Antibody Fv variants against a RelE/ParE family toxin

The target is a RelE/ParE family toxin from a type II toxin-antitoxin system of the Bacteroidota/Chlorobiota group. Its site is a largely hydrophobic surface formed by helices, the N-terminal strand and neighboring loops.

Target sequence: MRILEPFEDHFWEFYNSLPDQAKKKVDYVLQMVITLDRIPKQFFKHLVDGIYEIRIKSGSDIYRIFCFFDEGKPVILLNAIQKKTQKTPRKELERAKSLRSKYYESKDD

Starting Fv: VH: QVQLVQSGAEVKKPGASVKVSCKAFGYDFDLHLIHWVRQAPGQGLEWVGWILPGLGETKYAQKFQGRVTMTRDTSISTAYMELSRLRSDDTAVYYCARLGGSFSFIWLGVWGQGTMVTVSS VL: DIQMTQSPSSVSASVGDRVTIACRASQDISNYLNWYQQRPGKAPQLLIYAASNLQSGVPSRFSGSGSGTDFTLTINSLQPEDFATYYCQQFYSSPWTFGGGTKLEIK

HC and LC mark the binder's heavy and light chains, and numbering is sequential along each chain, with no antibody scheme applied. Nothing here is measured: all structures and outcomes are computed predictions.

In the starting model, CDR-H1 and CDR-H2 lie along target Y28, Q31, M32, T35 and L36. CDR-H3 reaches a hydrophobic patch around target F11 and W12, while the LC covers target M1, I3 and K73. Each mutant is compared with the template, meaning the best design so far, which at first is the starting Fv.

The first mutant is LC S94→L in CDR-L3, where the serine only grazes target M1. This variant shows reduced predicted binding and is set aside. It cannot be placed reliably on the target, so there are no new contacts to explain why leucine does worse.

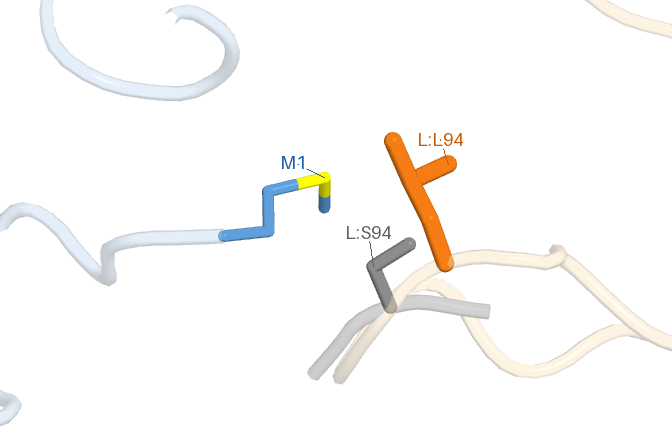
LC S94→L beside target M1, with the old side chain in gray, the new one in orange and the target in blue. Dashes in these pictures mark polar contacts in a single prediction; the text counts only contacts that most of the models share.

HC D30→I replaces a CDR-H1 aspartate that makes marginal contact with target Y28. The swap is predicted to make the Fv bind far worse, and no dependable pose emerges. So faint a contact does not explain so large a loss. The aspartate may support the loop's shape or supply a useful charge, and it stays.

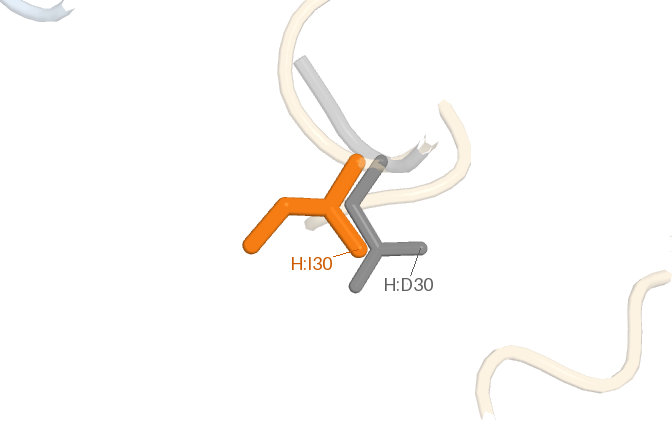
HC D30→I, with no target residue near enough to be drawn.

LC S93→Y puts an aromatic ring at a CDR-L3 position that has no consistent contact with the target. The modelled grip loosens, and the template is unchanged. The mutant's placement is uncertain, leaving the cause open, although a bulky ring could disturb the loop beside LC Y92, which does touch the target.

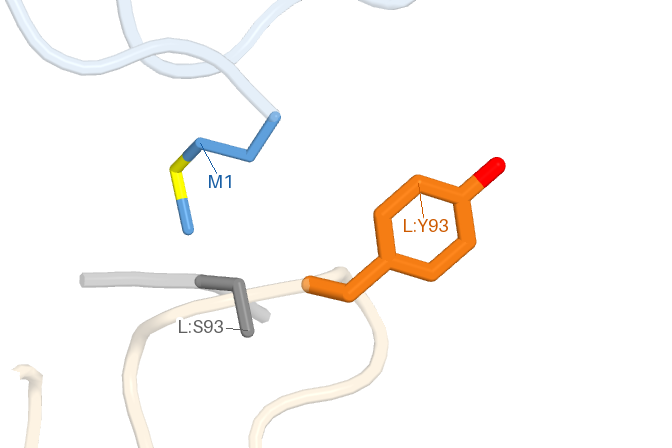
LC S93→Y, shown with target M1.

The next mutant combines HC L33→Y, HC F103→K and LC Y92→V. In the template, HC L33 makes a backbone hydrogen bond with target Q31 and rests on T35. HC F103 sits among target L4, F11, W12, Y15 and L30, and LC Y92 lies against target I3 and K73. The variant shows greatly reduced predicted binding, has no trustworthy pose and is dropped. Putting a charged lysine into a hydrophobic patch is a plausible cause, but its effect cannot be separated from those of the other swaps.

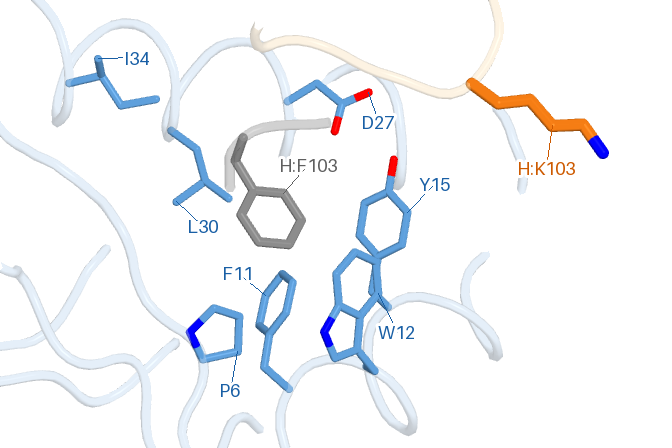
HC F103→K laid onto the template's pose, among target P6, F11, W12, Y15, D27, L30 and I34.

HC L55→K changes a CDR-H2 leucine that leans on target M32. With this swap the Fv is expected to bind far worse, so the leucine stays. No clear binding arrangement is found. The likely problem is that lysine's charged tip must shed water to approach a nonpolar surface that offers little in return.

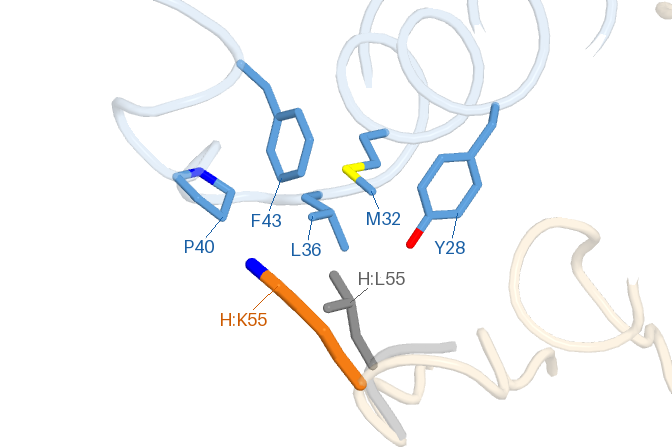
HC L55→K laid onto the template's pose, with target Y28, M32, L36, P40 and F43.

HC F105→L shrinks a CDR-H3 side chain that has no lasting contact with the target. The computed grip stays about as it was, and the swap is not adopted. Leucine makes no lasting contact either, while nearby HC F103 loses its packing against target Y15. Neither the ring at HC 105 nor that particular contact appears essential.

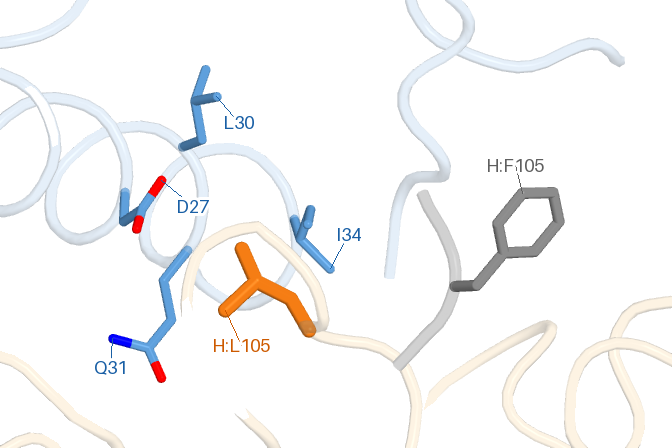
HC F105→L, with the template laid onto the mutant's pose near target D27, L30, Q31 and I34.

HC D30→N returns to the aspartate at the edge of target Y28, keeping its approximate shape and removing its charge. The variant shows reduced predicted binding and no reliable pose, so aspartate is retained. Asparagine costs less than isoleucine, which suggests that both polarity and negative charge count here, though the contacts do not reveal how.

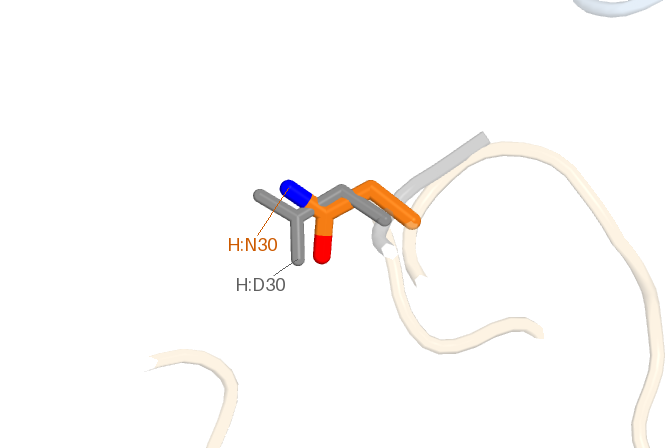
HC D30→N, with no target residue within drawing range.

LC S94→F places a phenyl ring where the serine brushes target M1. The swap is predicted to make the Fv bind far better, and this mutant becomes the template. LC F94 packs against both target M1 and T35, and HC L52 gains contact with target Y28. The ring probably fills a space between the target's N-terminus and its helix. Since leucine does worse than serine here, hydrophobicity alone seems insufficient, and the ring's reach or flat shape may be what fits.

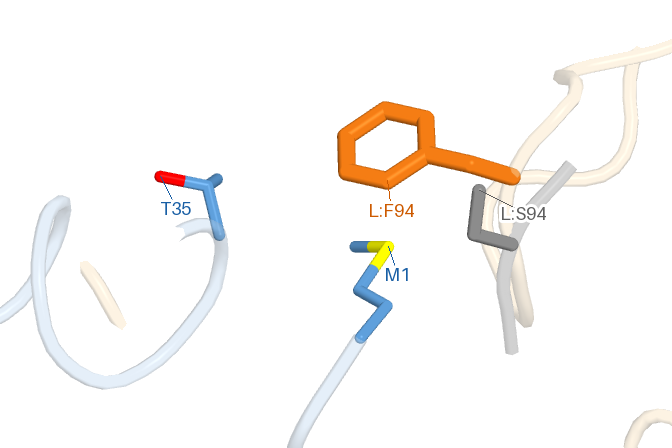
LC S94→F, shown with target M1 and T35.

LC F94→E exchanges that ring, which spans target M1 and T35, for a carboxylate side chain. The predicted grip loosens, and phenylalanine is kept. Glutamate still touches target M1 but no longer packs against T35, and a backbone hydrogen bond that the template makes between HC L31 and target Q31 disappears. A flexible, charged side chain is probably a poor substitute for the ring's broad nonpolar face.

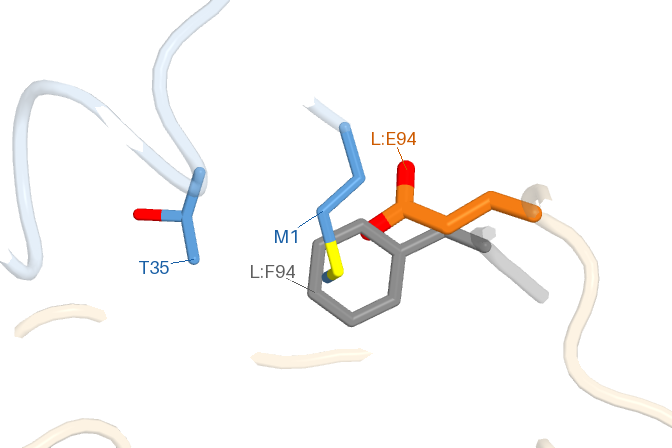
LC F94→E, shown with target M1 and T35.

HC L31→E, HC L33→F and HC G101→T come together in the next mutant. Beforehand, HC L31 rests on target Y28 and has the backbone hydrogen bond to Q31, HC L33 touches target T35, and HC G101 makes no regular contact. The variant shows improved predicted binding and becomes the template, carrying all three swaps forward.

HC E31 now packs against target K25 and Y28 and forms a salt bridge with K25, but lacks the bond to Q31. HC F33 spreads over target Q31, T35 and L36, while HC T101 only skims Q31. HC L55 loses its contact with target M32 in this model. The charge pair and the wider aromatic coverage of the helix are both reasonable sources of the gain, but no swap is tested alone.

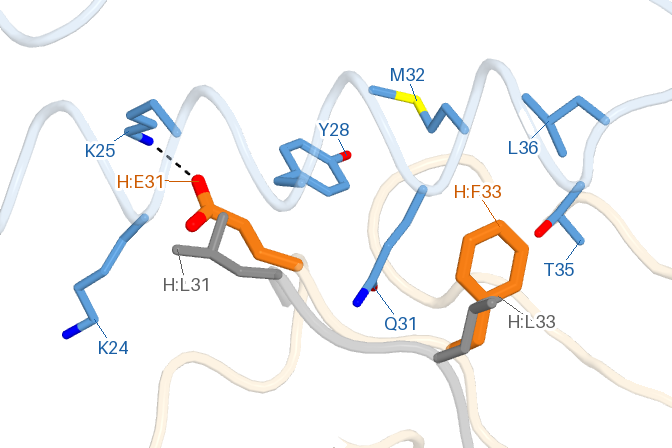
HC L33→F and HC L31→E, with target K24, K25, Y28, Q31, M32, T35 and L36.

Another combination is HC L52→Y, HC I106→Q and LC F94→I. In the template, HC L52 lies on target Y28 and M32, HC I106 on target M1, and LC F94 on target M1 and T35. Together the swaps are predicted to make the Fv bind worse, and none is kept.

HC Y52 hydrogen bonds to target Y28 and still touches M32, HC Q106 hydrogen bonds to target Q31 and T35, and LC I94 reaches only target M1. HC F103 gains a backbone hydrogen bond with target D27, while HC E57 comes close to the like-charged target D37. Packing is lost between HC E31 and target K25, LC Y32 and target I3, and LC Y92 and target K73. The added hydrogen bonds apparently fail to repay the lost packing and the repulsion, though no single swap can be blamed.

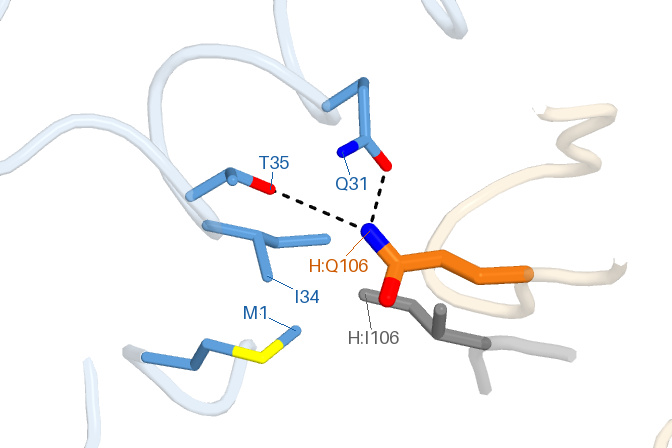
HC I106→Q, shown with target M1, Q31, I34 and T35.

HC L52→W, made alone, enlarges the side chain lying on target Y28 and M32. The modelled grip loosens sharply, and leucine stays. Tryptophan keeps both contacts, adds target L36 and hydrogen bonds to Y28, but HC F103 loses its hold on target L4. One reading is that the large ring shifts the Fv and unsettles CDR-H3, so that richer local contacts come at the expense of the overall fit.

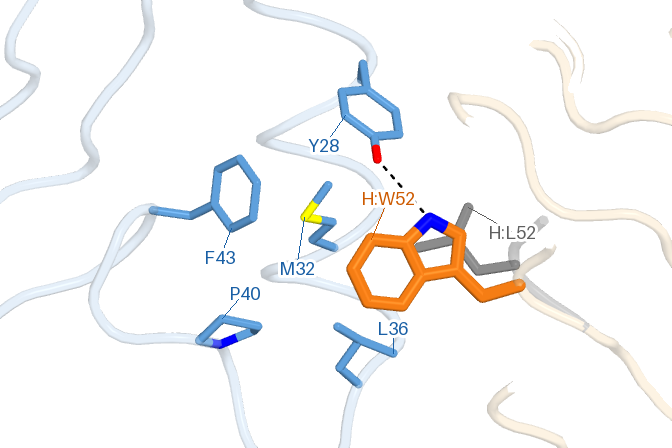
HC L52→W, shown with target Y28, M32, L36, P40 and F43.

HC T101→Y lengthens the CDR-H3 residue that just reaches target Q31. The variant shows improved predicted binding and becomes the template. Tyrosine lies along target D27, Q31 and I34, which occupy successive turns on one face of the helix. Its ring probably covers surface that threonine is too short to reach, and here the gain belongs to a single swap.

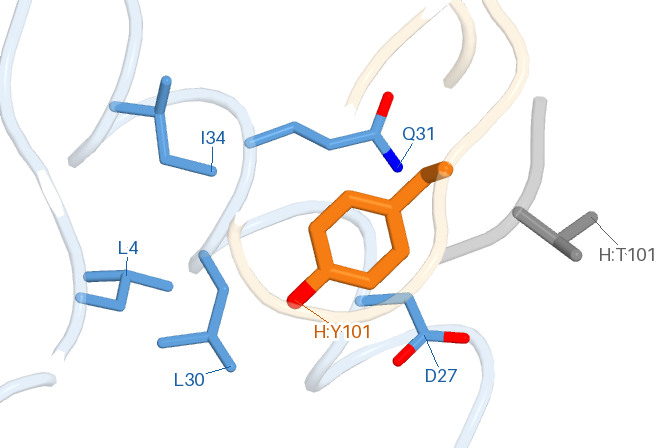
HC T101→Y, shown with target L4, D27, L30, Q31 and I34.

LC W96→L trims a CDR-L3 tryptophan that sits against target M1. The Fv is predicted to bind much as before, and the template stands. Leucine makes only glancing contact with target M1. That loss may matter little because LC F94 and HC I106 also lie against this methionine.

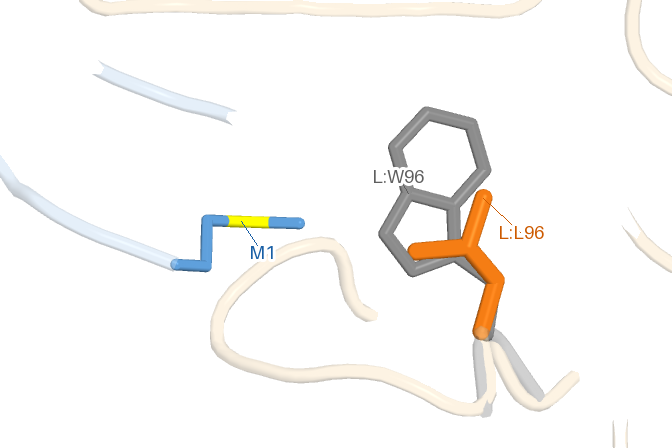
LC W96→L, shown with target M1.

HC G54→A adds a methyl group to a CDR-H2 glycine on the fringe of target Y28. The computed grip is essentially unchanged, so glycine remains. Alanine has the same faint contact, suggesting that the loop has room for a methyl group but gains nothing from it.

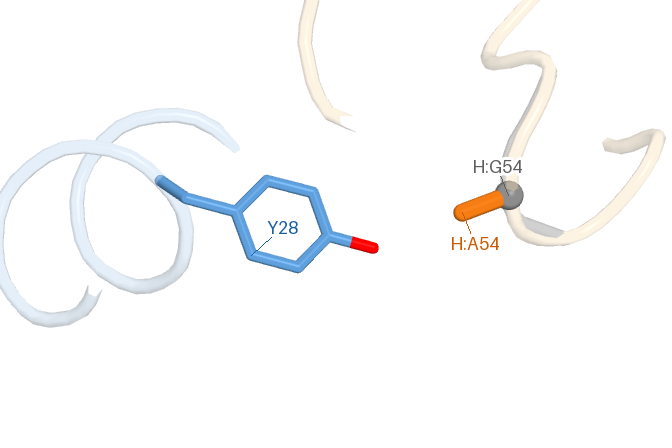
HC G54→A, shown with target Y28.

HC F33→L, HC P53→T and LC W96→Y are made together. HC F33 covers target Q31, T35 and L36, HC P53 has no persistent target contact, and LC W96 touches target M1. The variant shows greatly reduced predicted binding, cannot be placed with confidence and is dropped. Removing the HC F33 ring may cost helix packing, and replacing the proline may reshape CDR-H2, but the contributions of the three swaps are unresolved.

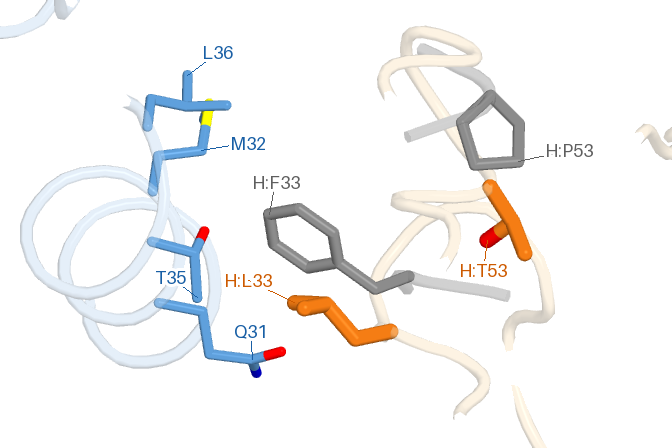
HC F33→L and HC P53→T, with target Q31, M32, T35 and L36.

LC W96→M substitutes a flexible, sulfur-containing side chain for the indole resting on target M1. The Fv is expected to bind about the same, and tryptophan is retained. The new methionine also packs against target M1. Taken with the leucine result, this suggests that the position accepts several nonpolar shapes.

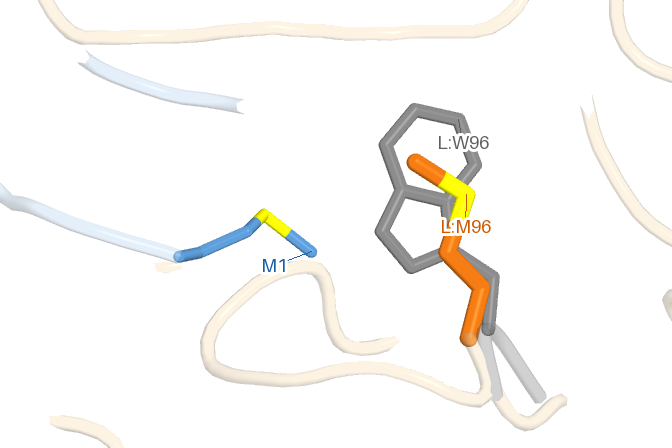
LC W96→M, shown with target M1.

The best design overall is the template carrying HC L31→E, HC L33→F, HC G101→Y (by way of threonine) and LC S94→F. It is predicted to bind far better than the starting Fv, and its interface is modelled with confidence.

Final Fv: VH: QVQLVQSGAEVKKPGASVKVSCKAFGYDFDEHFIHWVRQAPGQGLEWVGWILPGLGETKYAQKFQGRVTMTRDTSISTAYMELSRLRSDDTAVYYCARLGYSFSFIWLGVWGQGTMVTVSS VL: DIQMTQSPSSVSASVGDRVTIACRASQDISNYLNWYQQRPGKAPQLLIYAASNLQSGVPSRFSGSGSGTDFTLTINSLQPEDFATYYCQQFYSFPWTFGGGTKLEIK

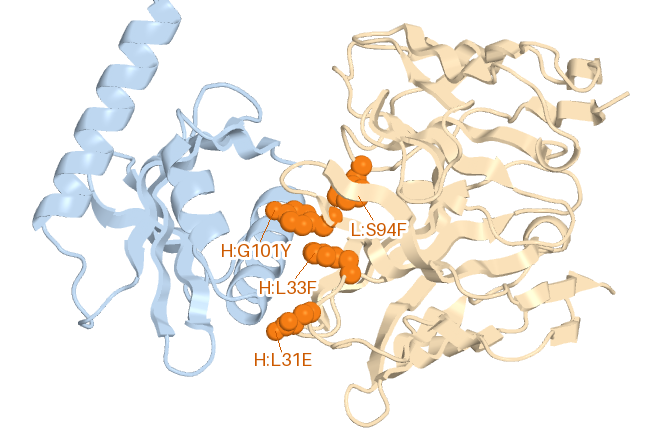
The whole final complex, with the target in pale blue, the binder in pale orange and the side chains that differ from the start as orange spheres.

For this target, the predictions favor well-placed aromatic rings over a mostly nonpolar site. The clearest cases are LC F94, bridging target M1 and T35, and HC Y101, along target D27, Q31 and I34. HC F33 on target Q31, T35 and L36 and the acidic HC E31 beside target K25 are favored as part of a combination. HC F103 appears to anchor the final model among target L4, P6, F11, W12 and L77, although it is never varied alone.

In CDR-H2, the predictions favor leucine at HC 52, against target Y28 and M32, and at HC 55, which in the final model meets target M32, P40 and F43. They also favor keeping HC D30 and LC S93, for reasons the contacts leave unexplained. Further modelled contacts, not individually tested, are HC W50 on target T35 and L36, HC I106 on target M1, LC Y32 on target I3 and LC Y92 on target K73. HC K59 adds a salt bridge to target D37, and HC S104 a hydrogen bond to the backbone of target L4.

The predictions leave room for modest nonpolar swaps at HC 54, HC 105 and LC 96. They argue against placing charges on the hydrophobic contacts, against tryptophan at HC 52 and, more tentatively, against giving up established packing for extra hydrogen bonds.